Recognition of the aq_1583 PilZ domain by a nanobody

The surface covered by this nanobody comprised a helix, neighbouring strands and adjoining loops on the PilZ domain of aq_1583, an uncharacterized protein from Aquifex aeolicus. All structures and binding outcomes here were computed, with no measurements behind them.

Target sequence: RRRTVRVEPDPANPVVVELKVDSYSIKTKAKDISETGVGVILEKDKPESAEVIDIIQKNPNSWFDLYVHLPKHGTAHAKGRVRNLSIEEEGIYIRIGFEAEYSKEDREKVRRYVFE

Starting nanobody: QVQLVESGGGLVQPGGSLRLSCAASGFTISDYYMTWVRQAPGKGPEWIAVIFNGITIERTDSTKGRFTISRDNAKNTLYLQMTSLKPEDTALYYCAKSKRFLGPFDYRGPGTQVTVSS

Predicted starting complex, target first:
Amino acid sequence: RRRTVRVEPDPANPVVVELKVDSYSIKTKAKDISETGVGVILEKDKPESAEVIDIIQKNPNSWFDLYVHLPKHGTAHAKGRVRNLSIEEEGIYIRIGFEAEYSKEDREKVRRYVFE
Amino acid sequence: QVQLVESGGGLVQPGGSLRLSCAASGFTISDYYMTWVRQAPGKGPEWIAVIFNGITIERTDSTKGRFTISRDNAKNTLYLQMTSLKPEDTALYYCAKSKRFLGPFDYRGPGTQVTVSS
Repeated sequence: RRRTVRVEPDPANPVVVELKVDSYSIKTKAKDISETGVGVILEKDKPESAEVIDIIQKNPNSWFDLYVHLPKHGTAHAKGRVRNLSIEEEGIYIRIGFEAEYSKEDREKVRRYVFE
Repeated sequence: QVQLVESGGGLVQPGGSLRLSCAASGFTISDYYMTWVRQAPGKGPEWIAVIFNGITIERTDSTKGRFTISRDNAKNTLYLQMTSLKPEDTALYYCAKSKRFLGPFDYRGPGTQVTVSS
């Protein structure tokens, strides 16, 4: 059994995540990140947030593109699928799991960020 | 016409449990987003949980997994299971329906009062 390490990015050096859901492209900051996934907050007062959540709730098993911009480690691309959603004070928290077989190069970028 | 009637509130001691019900008439609840909202005196409304298409989205920061939304489509009724209740959970709880995630709400019920006190 292997433990997955999650880190919370330093606010001064944020991890920016681009979510490509249907025709929507949303940039947000990661609340947490691990080798296997990323957590983001969609602000409830932005119109795009409601549209994206609506799409997710209507298509819960869909995969969508993620571009994860890692400070000092470049950009990783992976397909993601929503694992969990919750209501938090800042908005809707979404836990997104990366597909298991996204590229080795991209996995290494994420791994280096998480452990360094 | 469209009606939402909440029940199951009341006075309960800290640590207790309650199951709130929201009986709907005039529409089929499985066709809409159904939301539980609470409002404590002097505070704004707080979304507690939403259910649509079998997917639940529940508040975690203030309720810490103690509240669970569910529905019974055959009875056209929405539920909120509340456990380990605390004084800060004291509020008017009401249900609401919408066509989209978190509103705008088409209709809300009058609510049921939950009071958690020794």

Numbering runs sequentially along each chain, without antibody conventions. Initially, binder Tyr33, Phe52, Asn53, Arg100 and Phe101 met the target helix, while binder residues 57 to 61 ran alongside the strand carrying target Ile87.

Introducing I57F into CDR2 greatly decreased predicted affinity. Binder Ile57 had nestled among target Gln57, Leu85, Ser86 and Ile87, where an aromatic ring may have fitted poorly. The variant could not be placed reliably.

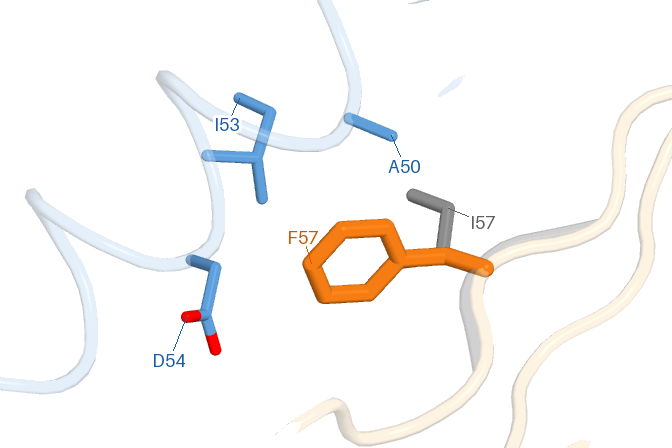
I57F near target Ala50, Ile53 and Asp54 (blue), with the old side chain gray, the new one orange and the old binder overlaid on the new pose. Each close-up shows one of several predicted models, with close polar atoms joined by dashes; the description keeps to bonds found in a majority of the models.

The computed consequence of N53D/I57M was a loss of affinity. Binder Asp53 lacked asparagine's hydrogen bond to the target Gln57 backbone, while Met57 kept the strand contacts but exchanged target Gln57 for Ile92. Either CDR2 substitution could have been responsible.

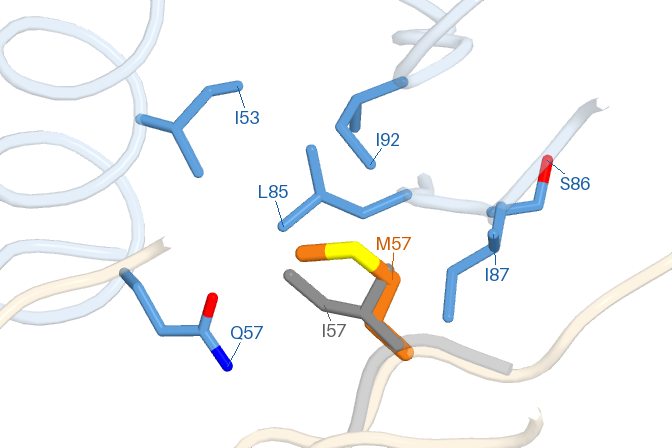
I57M among target Gln57, Leu85, Ser86, Ile87 and Ile92.

Carrying R59M, the nanobody was predicted to bind far more weakly than the starting design. Arg59 in CDR2 had rested against target Ile87. Methionine offered a similarly flexible chain without the charge, but yielded no dependable complex to interpret.

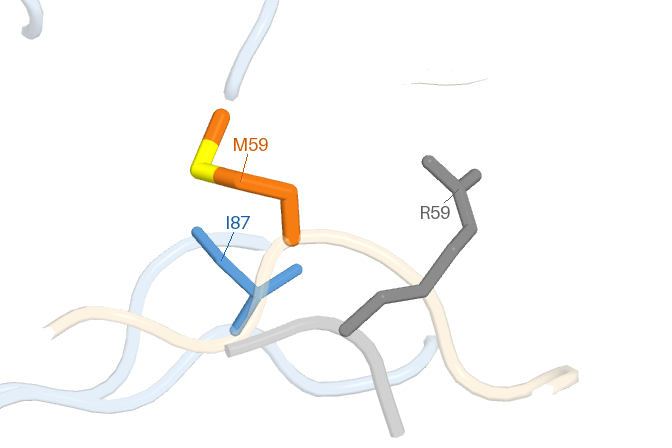
R59M near target Ile87, with the old binder overlaid on the new pose.

Introducing L102F/P104K into CDR3 slightly increased predicted affinity. Neither original residue had touched the target consistently, nor did Lys104, but the Phe102 ring reached target Lys44, Ala50 and Ile92. Added packing may have helped, although the substitutions were tested together. Both were carried forward in the best design so far.

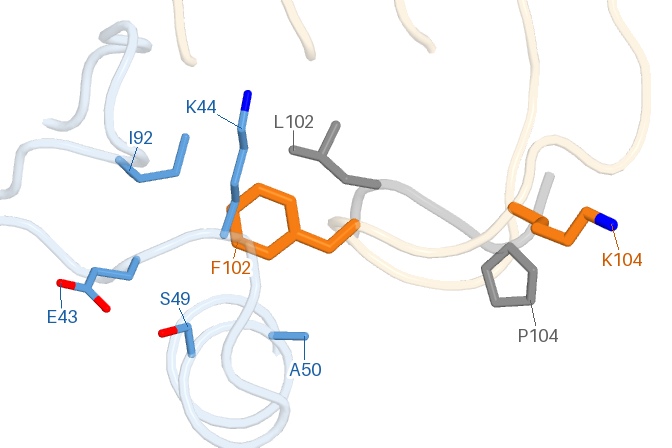
L102F/P104K with target Lys44, Ala50 and Ile92.

For N53S/F101L, the modelled result was weaker binding. Binder Ser53 lost the hydrogen bond to the target Gln57 backbone. In CDR3, the smaller Leu101 still touched target Ile53 but no longer reached Ile92, so polar and nonpolar contacts were lost together.

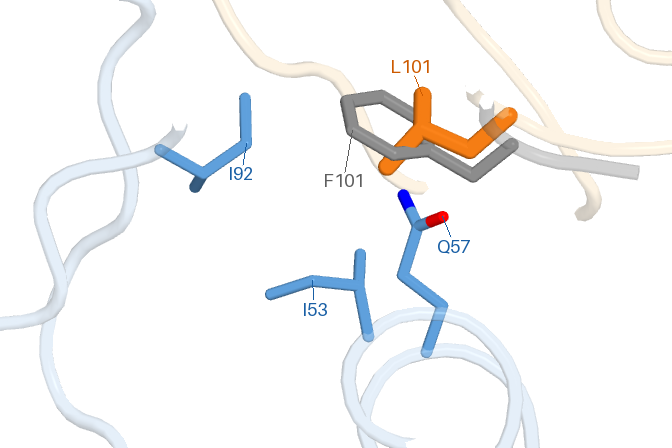
F101L beside target Ile53, Gln57 and Ile92.

With N53S alone, the nanobody was also expected to bind more weakly than the best design so far. Serine, perhaps too short in this loop arrangement, again missed the target Gln57 backbone. This substitution was sufficient for a loss, leaving the cost of F101L uncertain.

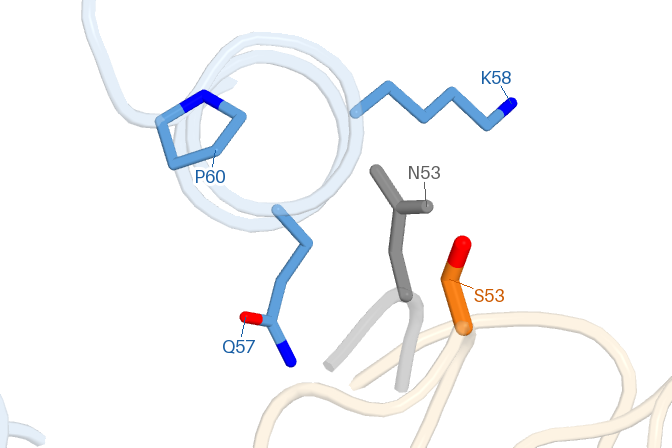
N53S near target Gln57, Lys58 and Pro60.

Introducing R59E decreased predicted affinity. Glutamate still lay against target Ile87 but could not replace arginine's salt bridge to target Glu89. An acid plausibly suited this acidic patch poorly, yet charge alone did not explain why neutral methionine had fared worse.

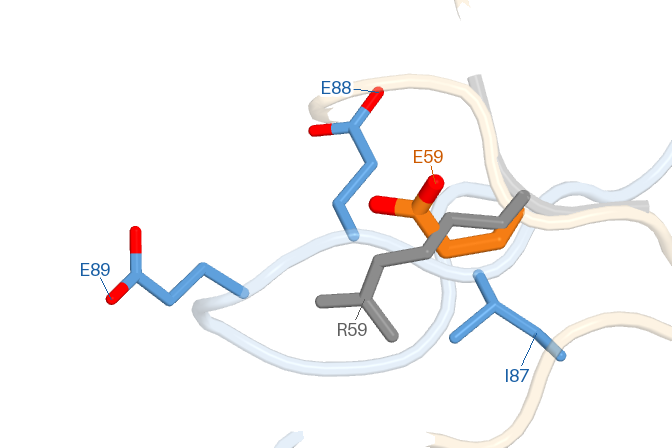
R59E beside target Ile87, Glu88 and Glu89.

The reversion F102L made little difference to computed binding. Leucine retained contact with target Lys44 while giving up Ala50 and Ile92. The earlier slight gain therefore could not be credited confidently to the ring, although binder Phe102 was kept.

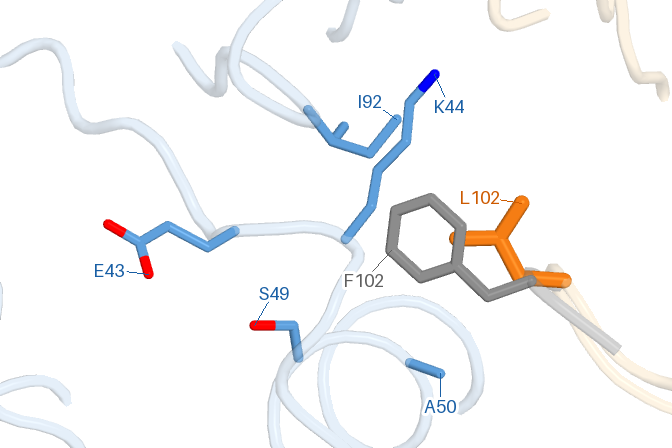
F102L near target Lys44, Ala50 and Ile92.

Carrying N53S/F102R, the nanobody was predicted to be a far weaker binder, and its position on the target became uncertain. Since N53S alone had cost less, arginine probably added to the damage, perhaps by bringing positive charge to where the ring had met target Lys44, Ala50 and Ile92.

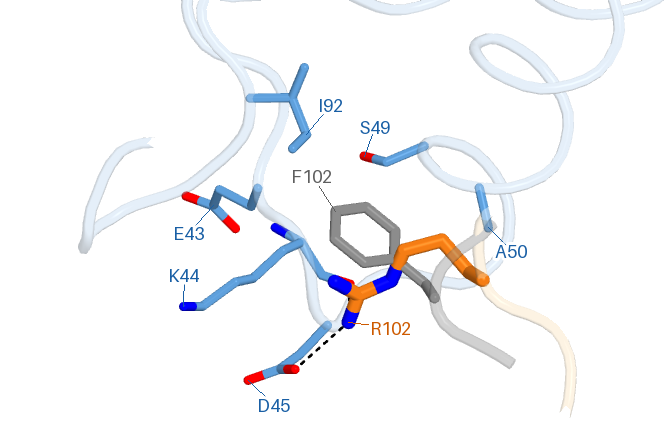
F102R with target Lys44, Asp45, Ala50 and Ile92.

Introducing F52L into CDR2 left predicted affinity about unchanged. Phenylalanine had covered target Gln57 and Lys58, whereas leucine touched only Gln57. Binder Asn53 also lost its hydrogen bond, suggesting that this bond alone did not account for the results at position 53.

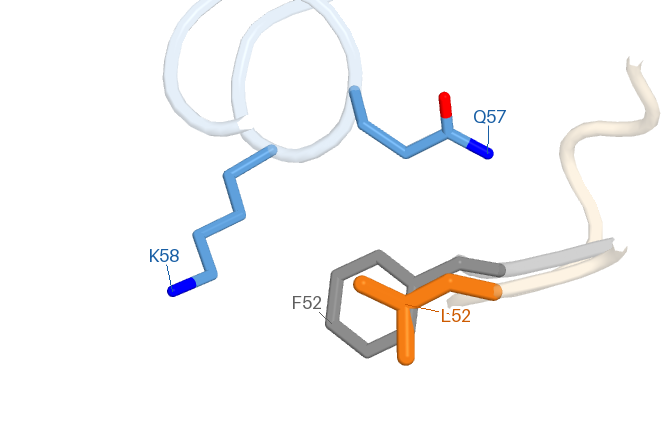
F52L beside target Gln57 and Lys58.

The computed effect of I57L was a large loss of affinity, with no trustworthy binding arrangement. Leucine matches isoleucine in size and hydrophobicity but branches farther from the backbone. Together with the phenylalanine and methionine variants, this suggested that the surface around target Leu85 and Ile87 selected for shape.

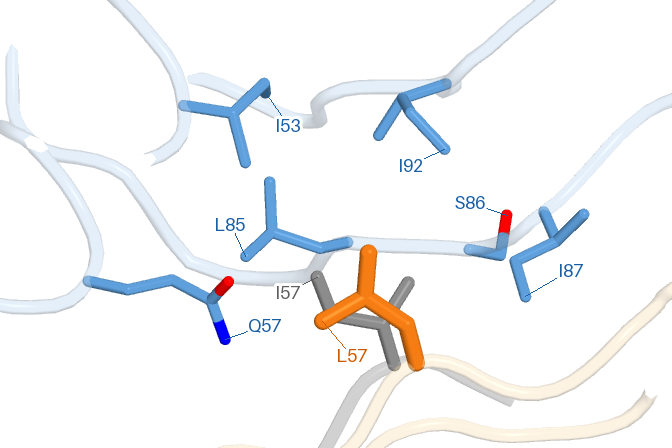
I57L among target Gln57, Leu85, Ser86 and Ile87.

With E58I in CDR2, the nanobody was expected to bind more weakly. The backbone hydrogen bond between this position and target Ile87 survived, so its direct contact did not explain the loss.

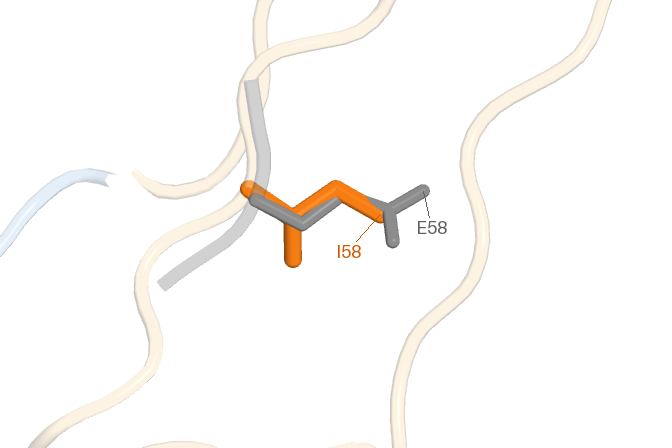
E58I, with no target residue close enough to be drawn.

Introducing I55T into CDR2 left modelled affinity much the same. The smaller, more polar threonine stayed against target Gln57 but released Pro60, whose contact apparently contributed little. Binder Ile55 was retained.

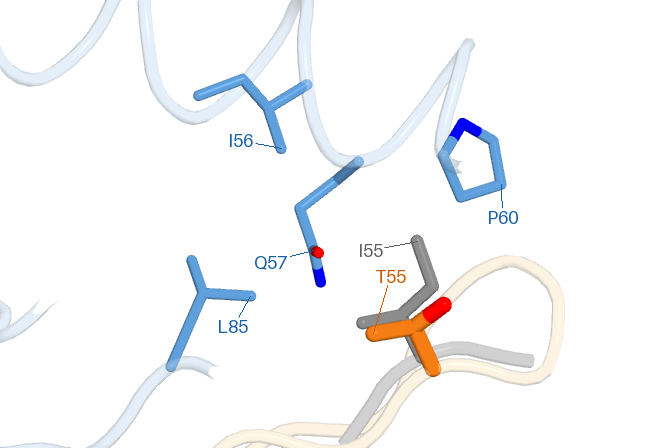
I55T near target Ile56, Gln57, Pro60 and Leu85.

For N53T, the predicted consequence was a large gain in affinity. Threonine preserved the hydrogen bond to the target Gln57 backbone, and neighbouring binder Gly54 now bonded through its own backbone to both the backbone and side chain of Gln57. Binder Ile55 shifted its packing from target Gln57 and Pro60 to Val82. Threonine's branch near the backbone, absent from asparagine, aspartate and serine, may have favored this loop arrangement. The variant became the best design so far.

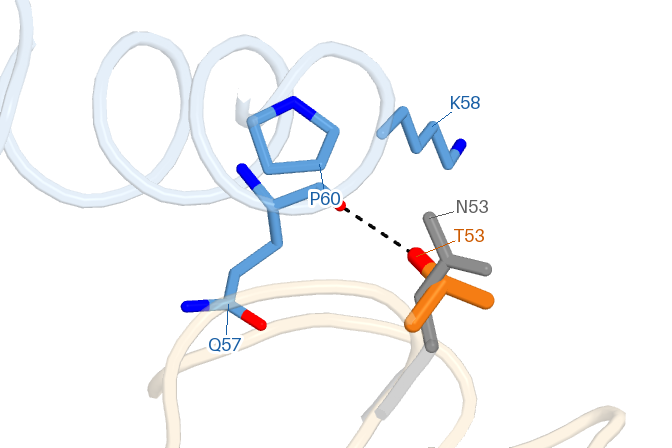
N53T beside target Gln57, Lys58 and Pro60.

Carrying G54L, the nanobody was predicted to bind more weakly than that design. Glycine's backbone hydrogen bonds to target Gln57 disappeared, and leucine found no lasting contact in return. The close approach probably depended on glycine's small size or conformational freedom.

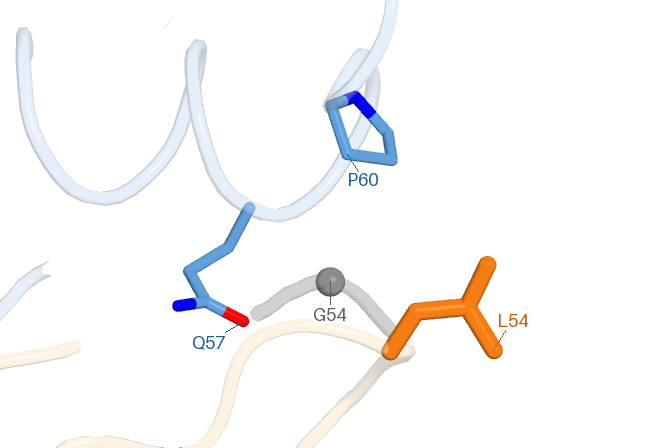
G54L near target Gln57 and Pro60.

Introducing T56N into CDR2 increased predicted affinity, and the substitution was carried forward. Both threonine and asparagine merely grazed target Leu85, leaving the improvement unexplained by contacts.

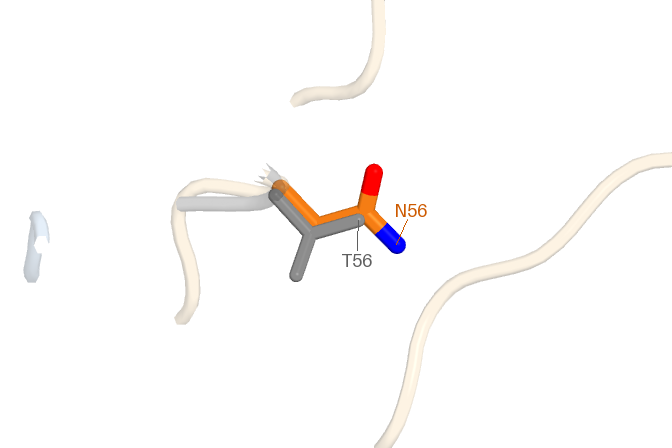
T56N, with no target residue within drawing distance.

E58T made no appreciable difference to computed binding and was not retained. Its backbone hydrogen bond to target Ile87 persisted, while the binder gained packing and lost hydrogen bonds elsewhere. Given the isoleucine result, binder position 58 may have preferred a polar side chain without needing a charge.

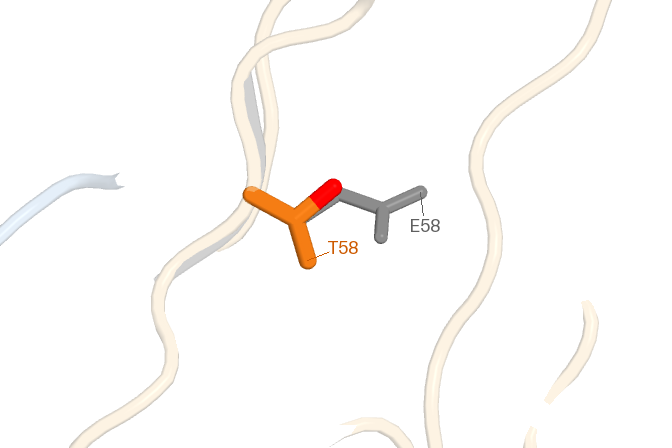
E58T, with no target residue near enough to appear.

With F52Q/F102Y, the nanobody was expected to bind far more weakly than the best design so far. Binder Gln52 lost the ring's contact with target Lys58. Binder Tyr102 kept target Ala50 but moved from Lys44 and Ile92 toward Asp45, Lys46 and Pro47. Both substitutions added polarity at packing positions, and neither could be blamed separately.

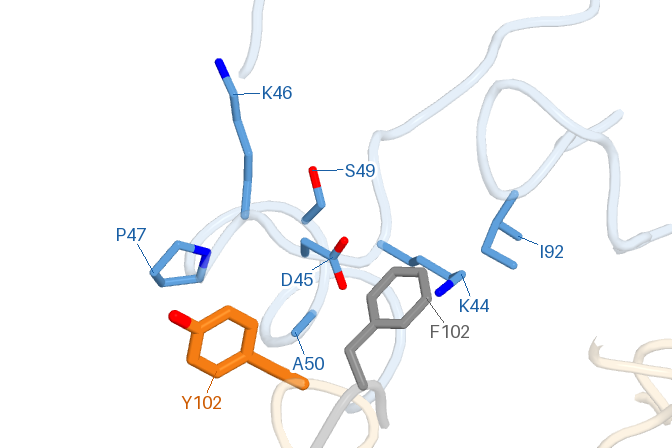
F102Y among target Lys44, Asp45, Lys46, Pro47, Ala50 and Ile92.

The best design overall carried N53T/T56N/L102F/P104K. It formed a confidently modelled interface and was predicted to bind far better than the starting nanobody.

Final sequence: QVQLVESGGGLVQPGGSLRLSCAASGFTISDYYMTWVRQAPGKGPEWIAVIFTGINIERTDSTKGRFTISRDNAKNTLYLQMTSLKPEDTALYYCAKSKRFFGKFDYRGPGTQVTVSS

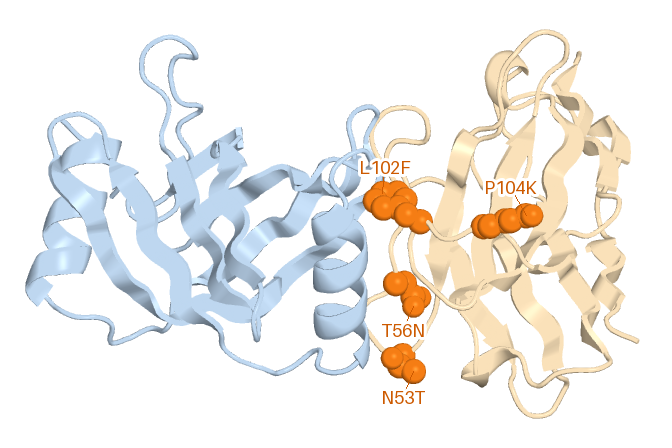
The final complex, with the target pale blue, the binder pale orange and the N53T/T56N/L102F/P104K side chains as orange spheres.

The predictions favored a binder that joined backbone hydrogen bonding to closely fitted nonpolar packing. At the helix, they favored binder Thr53 and Gly54 against target Gln57. Along the strand, they favored isoleucine at binder position 57 and arginine at 59, with the backbones of positions 58 and 60 pairing with target Ile87. Binder Asn56 was preferred for no evident structural reason. Binder Phe101 and Phe102 covered the nonpolar patch around target Ile92, while binder Tyr33 and Arg100, never varied, met target Asp54 and Glu51 respectively.

The models tolerated leucine at binder position 52 or 102 and threonine at 55 or 58. They disfavored reshaping Ile57, replacing Arg59, and placing serine at 53, leucine at 54 or isoleucine at 58. More polar replacements for Phe52 and Phe102 also looked unfavorable, although that evidence came only from combined substitutions.